Nanobody substitutions against a fungal cytochrome b5-like domain

A glutamate on a short helix near the target's C-terminus lay within reach of all three of the nanobody's binding loops (CDRs). The target was a cytochrome b5-like heme/steroid binding domain-containing protein from Fungi incertae sedis, possibly one domain of it. Every structure and binding effect here was predicted by computer, and none was measured.

Target sequence: MGEYTAAEVAKHNKEDDCWVIVNGQVLDVTSFLPDHPGGKKAILLFAGKDATEEFNMLHKPDVVEKYAPESIIGTLKN

Starting nanobody: QVQLVESGGGLVQPGRSLRLSCAASGYSISHLIMAWYRQAPGKQRELVASINSVSYARYADSVKGRFTISRDNGKNTVYLQMNSLKPEDTAVYYCNVRFHDYWGQGTQVTVSS

Predicted complex (target, then binder):
């Protein structure tokens, strides 16, 4: 898997091309949006952005690995 | 809406290979997680392999080392290379967009002597 800058992630900010950063991981959540229990709009607010704080307020730490591990595409780099 | 058409199934002897194709139309698969599932008679549909948007693949333990999923985004197509086929691999194989209710019609793979 790859390493991505925040600027690279920010380019992926649309419903049909949606990346988010969660806990230093870069997730491509494009395929996952319709399956998200909290609705796709909740994720789309953070399209191309770091959603770590908002994610951690609402989710257990293992949610990505348990339910959508295929969405993990790499890690954030400086 | 995406349309998915599987092909490449058939009857083969144990130990032989098959390559399945899934042609997608109506939507680009380049940003999607694509998957192969299979369903044997009397069994639940099971995930066989998935490939994410950066071509990282995951496999069920029963096929790991024998099957390879790949994608060609330029052709809007996903493949499943199935080597060292066993009778237990006999099933209808379906292409699917992960987390969506988009399925092809399936292609039958039968492994028998």
């Amino acid at each position: 898997m790859g390493e991505y800058t925040a600027a690279e992630v920010a380019k992926h900010n649309k419903e049909d091309d949606c990346w988010v950063i969660v806990n230093g991981q870069v997730l491509d959540v494009t395929s996952f949006l319709p399956d998200h229990p909290g609705g796709k709009k909740a994720i789309l607010l953070f399209a191309g952005k770091d959603a770590t704080e908002e994610f951690n307020m609402l989710h257990k730490p293992d949610v990505v690995e348990k339910y959508a591990p295929e969405s993990i595409i790499g890690t954030l780099k400086n | 809406q995406v349309q998915l058409v599987e092909s490449g199934g058939g009857l083969v002897q144990p130990g032989r290979s098959l390559r399945l194709s899934c042609a997608a139309s109506g939507y680009s698969i380049s940003h999607l997680i694509m998957a192969w599932y299979r369903q044997a008679p009397g069994k639940q549909r099971e995930l066989v392999a998935s490939i994410n948007s950066v071509s990282y693949a995951r496999y069920a333990d029963s096929v790991k080392g024998r099957f390879t999923i790949s994608r060609d985004n330029g052709k809007n197509t996903v493949y499943l290379q199935m080597n060292s086929l066993k009778p237990e691999d006999t099933a209808v194989y379906y292409c699917n967009v992960r987390f969506h209710d988009y399925w092809g019609q399936g292609t039958q793979v039968t492994v028998s002597s």

Numbering ran sequentially along each chain, without an antibody scheme. The glutamate, target Glu70, touched Ile33 of CDR1, formed a salt bridge with Arg98 of CDR3, and accepted a backbone hydrogen bond from Asn52 of CDR2. Nearby, CDR3 lay over target Ser31, Phe32, Pro34 and Asp35, while CDR2 reached target Asp28 and Ile73. Each round altered the current lead, initially the starting nanobody, and was compared with it.

Round 1 made p.Tyr27Asn in CDR1, where the tyrosine only brushed target Asp16. Computed binding was essentially unchanged, and the lead was kept. Asparagine made no lasting contact, suggesting that the ring at this edge contributed little.

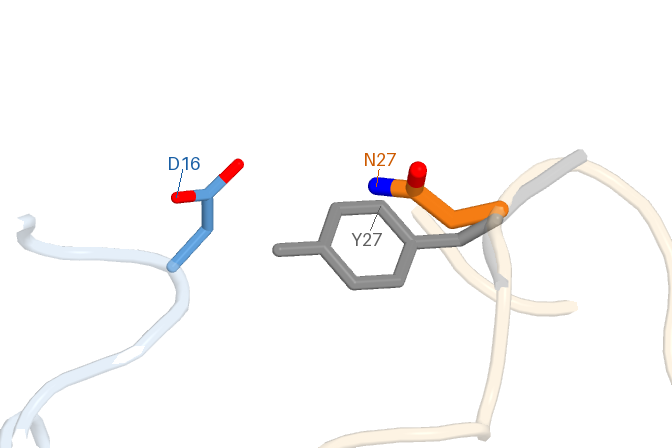
Nanobody p.Tyr27Asn near target Asp16, with the old side chain gray, the new one orange and target residues blue. Throughout, dashed lines are the polar contacts of just the one model drawn; some don't hold up in repeat predictions, and the text doesn't count them.

Round 2 combined p.Asn52Arg with p.Val97Leu. Asn52 had hydrogen-bonded to the backbone of target Glu70 and Ile72, while Val97 in CDR3 had no stable contact. The pair ranked far worse, and no reliable complex emerged. A long arginine probably could not reproduce those close backbone bonds, though the leucine may also have contributed.

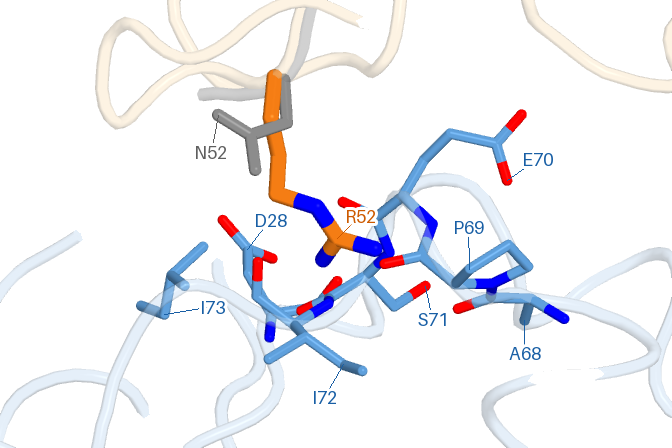
Nanobody p.Asn52Arg, laid onto the earlier design's pose, near target Asp28 and Ala68 through Ile73.

Round 3 paired p.Tyr27Asn, again beside target Asp16, with p.Phe99Glu in CDR3. Phe99 had rested against target Ser31, Phe32, Asp35 and Ala68. Computed binding fell sharply, and the nanobody could not be placed with confidence. Since p.Tyr27Asn alone had been neutral, the glutamate was the likely cause: it removed a ring and brought negative charge toward target Asp35.

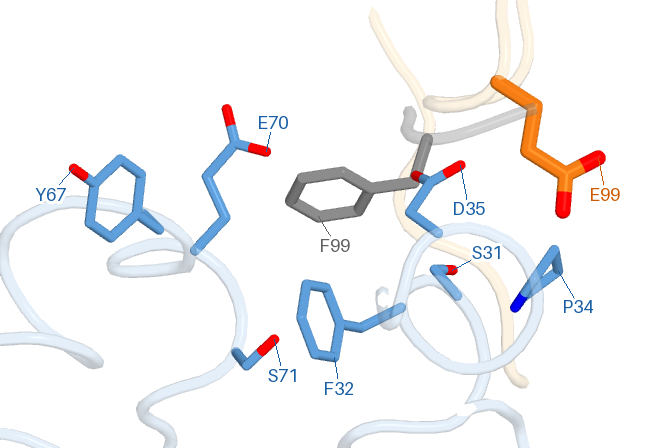
Nanobody p.Phe99Glu among target Ser31, Phe32, Asp35 and Glu70.

In round 4, p.Leu32Glu replaced a CDR1 residue that grazed target Ser31, and p.Arg98Tyr replaced the salt-bridge partner of target Glu70. Together they were computed to be strongly unfavorable, leaving the binding arrangement uncertain. Losing a positive charge and adding a negative one plausibly suited this acidic surface poorly, but the two effects were not separated.

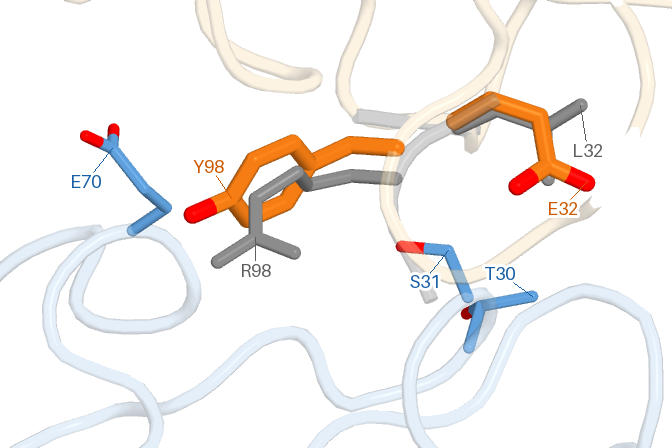
Nanobody p.Arg98Tyr and p.Leu32Glu with target Thr30, Ser31 and Glu70.

Round 5 tested p.Arg98Lys and p.Phe99Leu, changing the residues against target Glu70 and the target patch around Phe32. The modelled interface deteriorated badly, with no trustworthy geometry to inspect. Lysine kept the charge without arginine's broad hydrogen-bonding head, and leucine kept the hydrophobicity without the flat ring. Either difference could have mattered.

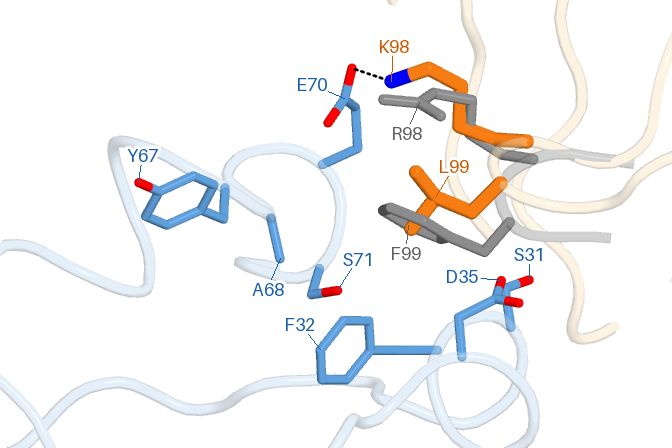
Nanobody p.Phe99Leu and p.Arg98Lys near target Ser31, Phe32, Asp35 and Glu70.

Round 6 introduced p.Ser50Glu in CDR2, where the serine lightly contacted target Glu70. This was predicted to weaken binding greatly, and no dependable complex formed. A larger, acidic side chain probably both crowded and repelled the target's glutamate.

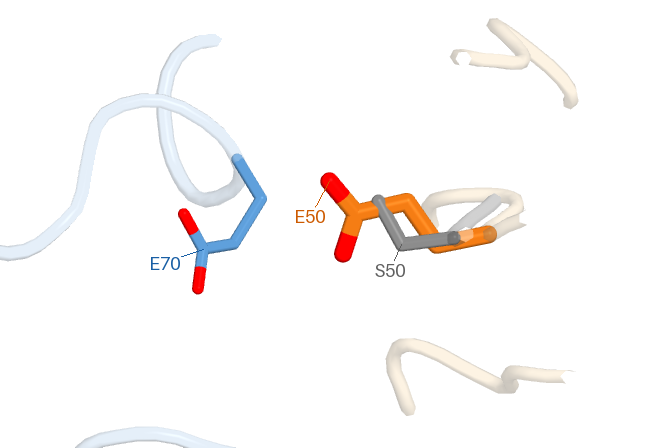
Nanobody p.Ser50Glu beside target Glu70.

Round 7 made p.His100Tyr in CDR3, whose histidine lay against target Ser31 and Pro34. Computed binding went down. The tyrosine only skimmed Ser31 and lost Pro34, so the larger ring apparently fitted this spot less well.

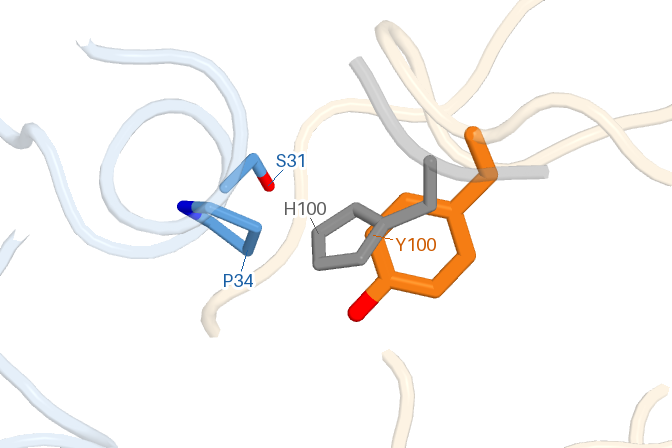
Nanobody p.His100Tyr with target Ser31 and Pro34.

Round 8 joined p.Tyr27Arg, at the edge by target Asp16, with p.Asn52Gly, at the residue bonded to the backbone of target Glu70 and Ile72. The variant ranked much worse and had no well-defined placement. Glycine lacked a side chain to make those bonds, which made it the likelier cause, although it was not tested alone.

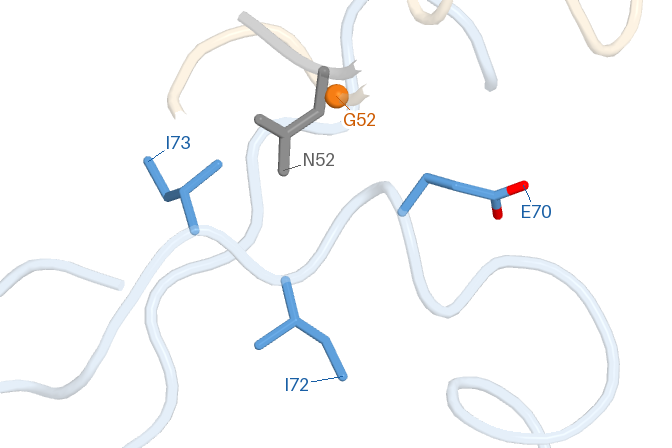
Nanobody p.Asn52Gly near target Glu70, Ile72 and Ile73.

Round 9 brought together p.Ser50Arg, next to target Glu70, and p.Phe99Ser, which removed the ring from target Ser31, Phe32, Asp35 and Ala68. Predicted binding dropped steeply, and the docking became unreliable. Arginine may have been too bulky despite its complementary charge, or serine too small to cover the patch.

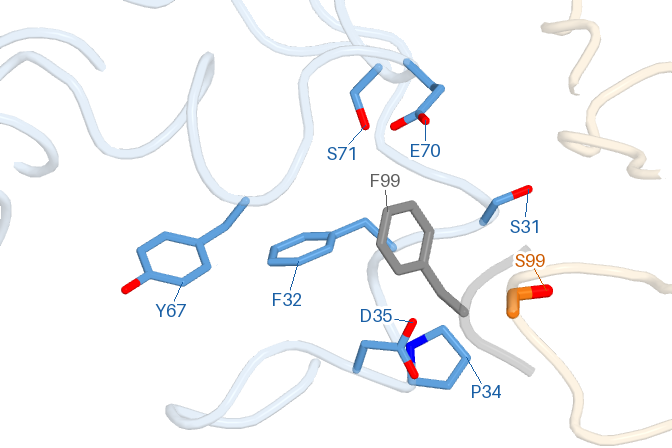
Nanobody p.Phe99Ser near target Ser31, Phe32, Asp35 and Glu70.

Round 10 changed the ring on that same target patch with p.Phe99Arg alone. The substitution was computed to be unfavorable. Arginine still touched target Phe32 and Asp35, gained a salt bridge to Asp35 and hydrogen-bonded to the backbone of target Tyr67, but it left Ser31 and Ala68. The new polar bonds apparently did not make up for the fit of a compact ring.

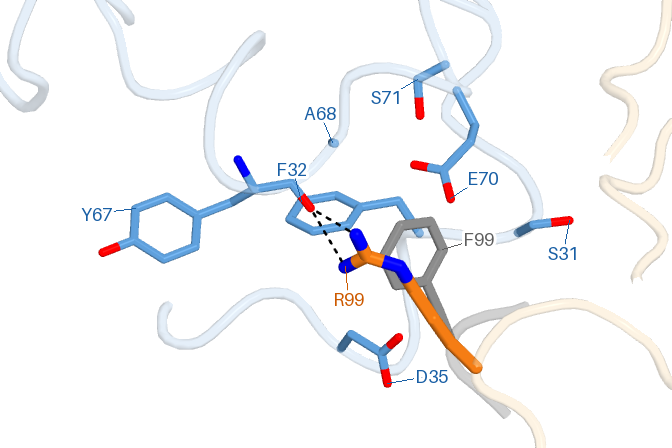
Nanobody p.Phe99Arg with target Ser31, Phe32, Asp35, Tyr67 and Ala68.

Round 11 tested p.Arg98Thr on its own, at the salt bridge with target Glu70. It ranked far below the current lead and yielded no credible complex. Short, neutral threonine could not supply that bridge. Taken with the tyrosine and lysine variants, this suggested that the site needed arginine's shape as well as its charge.

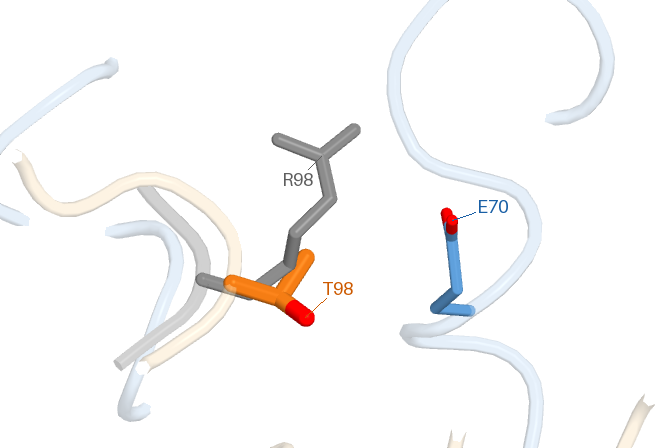
Nanobody p.Arg98Thr opposite target Glu70.

Round 12 combined p.Tyr27Arg with p.Tyr56Ile. Tyr27 had brushed target Asp16, and Tyr56 in CDR2 had leaned on target Met1. The modelled interface improved, and this variant became the current lead. Arg27 made no persistent contact, while Ile56 kept Met1 and also reached target Ile73. A branched aliphatic side chain may have suited these nonpolar neighbors, though neither substitution could be credited alone. Arg27 being tolerated here also pointed back to the glycine in round 8.

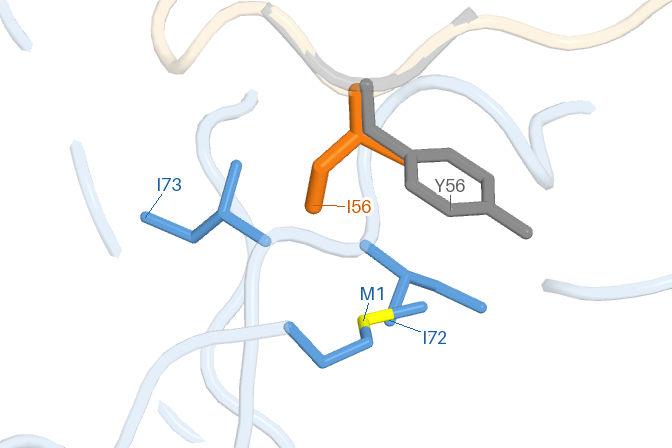
Nanobody p.Tyr56Ile near target Met1, Ile72 and Ile73.

Round 13 added p.Ser50Asn and p.His100Leu, where serine had grazed target Glu70 and histidine had met target Ser31 and Pro34. The pair was predicted to weaken binding substantially. Asn50 pressed against Glu70 and hydrogen-bonded to it, while Leu100 kept Pro34 but lost Ser31. The extra bond did not rescue the design; crowding at position 50 or lost polarity at position 100 may have outweighed it.

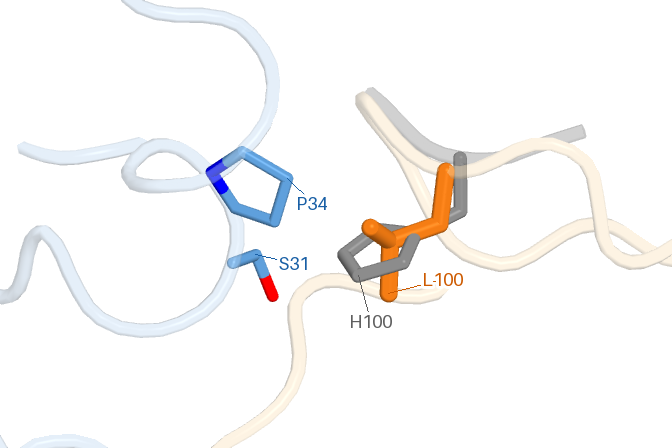
Nanobody p.His100Leu with target Ser31 and Pro34.

Round 14 made p.Ile56Val and p.Phe99His. Ile56 had contacted target Met1 and Ile73, and Phe99 had covered target Ser31, Phe32, Asp35 and Ala68. Computed binding went up, and both were carried into a new lead. Val56 only just reached Met1. His99 lost Ala68 but stayed against Ser31, Phe32 and Asp35, adding a hydrogen bond to Asp35. Histidine plausibly offered both a flat ring and a partner for the acid, although its effect was not isolated from the valine's.

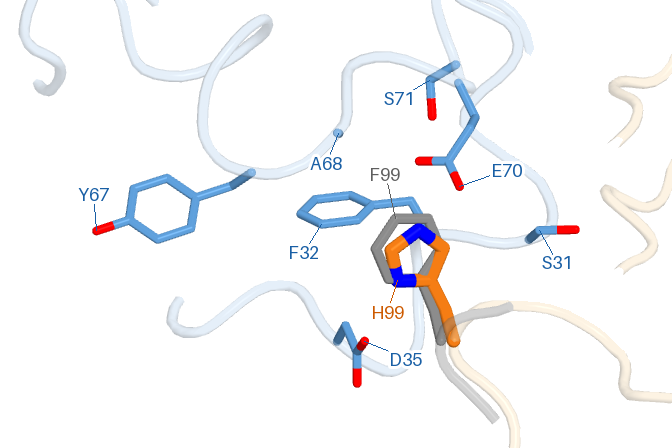
Nanobody p.Phe99His with target Ser31, Phe32, Asp35 and Ala68.

Round 15 tried p.Asn52His, at the backbone bonds to target Glu70 and Ile72, with p.Val56Trp, at the light contact with target Met1. The result was computed to be highly unfavorable, and the nanobody's position was unresolved. Histidine may have misaligned the bonds, consistent with the other Asn52 replacements, or tryptophan may have been too large.

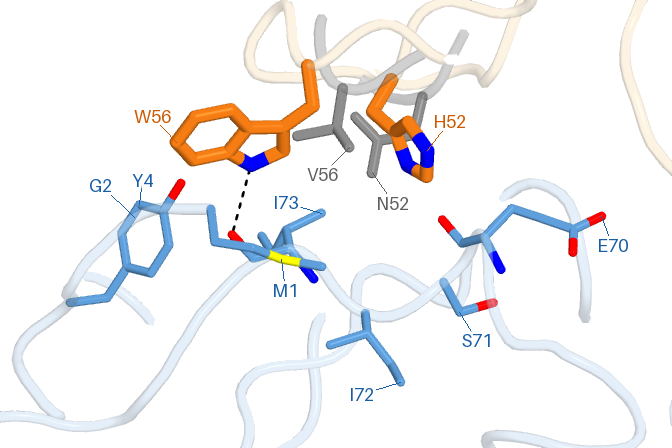
Nanobody p.Asn52His and p.Val56Trp near target Met1, Tyr4, Glu70, Ile72 and Ile73.

Round 16 introduced p.His100Gln. In the current lead, His100 touched target Ser31 and Pro34 and hydrogen-bonded to the Ser31 backbone. The substitution was predicted to strengthen binding and was kept. Gln100 preserved the hydrogen bond and the Pro34 contact, though both it and nanobody His99 ceased to pack against Ser31. The contacts alone did not explain the gain. A slim, flexible amide might have made the bond more comfortably, something bulky tyrosine and nonpolar leucine had not offered.

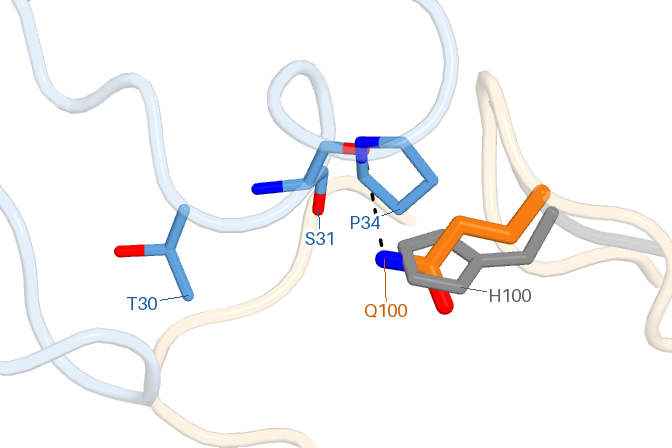
Nanobody p.His100Gln near target Thr30, Ser31 and Pro34.

Round 17 paired p.Ser50Asn with p.Val97Ala, at residues that in the current lead lightly touched target Glu70 and Ser31, respectively. The variant ranked far worse. Asn50 remained marginal against Glu70, and Ala97 had no stable contact. Nanobody His99 regained target Ser31, while nanobody Gln100 lost target Pro34. These shifts hardly accounted for so large a drop, though a smaller residue 97 may have unsettled CDR3, and every variant enlarging Ser50 had fared poorly.

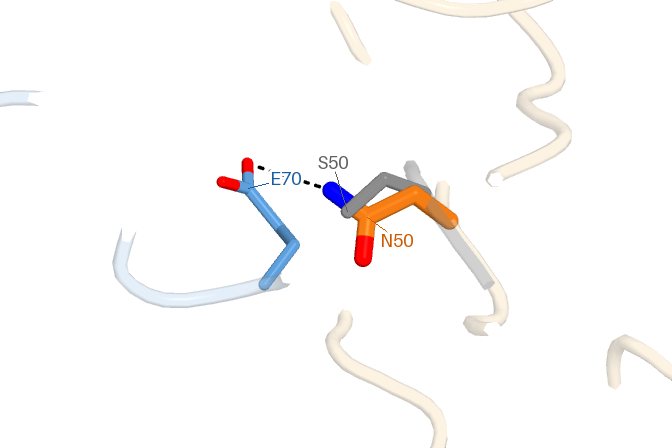
Nanobody p.Ser50Asn beside target Glu70.

The best design overall was the lead from round 16, carrying p.Tyr27Arg, p.Tyr56Val, p.Phe99His and p.His100Gln. It ranked far better than the start, and its interface was predicted with confidence.

Final nanobody: QVQLVESGGGLVQPGRSLRLSCAASGRSISHLIMAWYRQAPGKQRELVASINSVSVARYADSVKGRFTISRDNGKNTVYLQMNSLKPEDTAVYYCNVRHQDYWGQGTQVTVSS

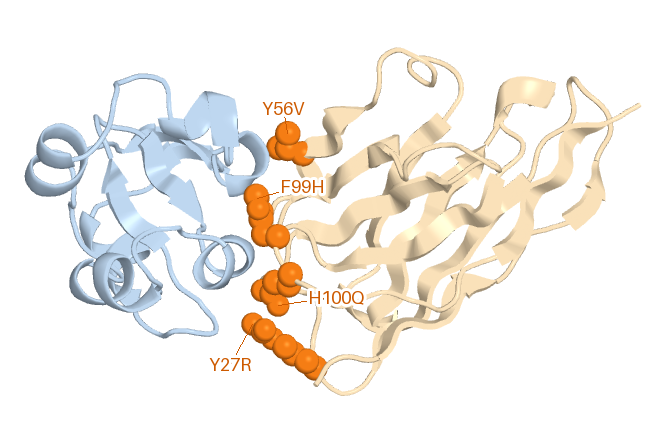
The whole final complex, with the target pale blue, the nanobody pale orange and side chains that differ from the start as orange spheres.

The predictions favored a binder anchored around target Glu70, with arginine at nanobody position 98 for the salt bridge and asparagine at 52 for the backbone of target Glu70 and Ile72. They favored a small serine at nanobody position 50, a compact ring able to hydrogen-bond with target Asp35 at 99, and a slim polar side chain such as glutamine at 100, facing target Ser31 and Pro34. Modest aliphatic residues at nanobody position 56 accompanied gains near target Met1, while position 27 was permissive. Nanobody His31, Ile33, Ser53, Val54 and Arg58 also held contacts, with target Asp17, Ser31, Asp28, Ile73 and Pro69 respectively, but were never varied.

The predictions disfavored acidic side chains facing target Glu70 or Asp35, extra bulk at nanobody position 50, tyrosine at 100, and giving up Arg98, Asn52 or the ring at 99, though several of these lessons rested on paired substitutions. An added salt bridge or hydrogen bond did not by itself raise computed binding; the side chain apparently had to fit as well.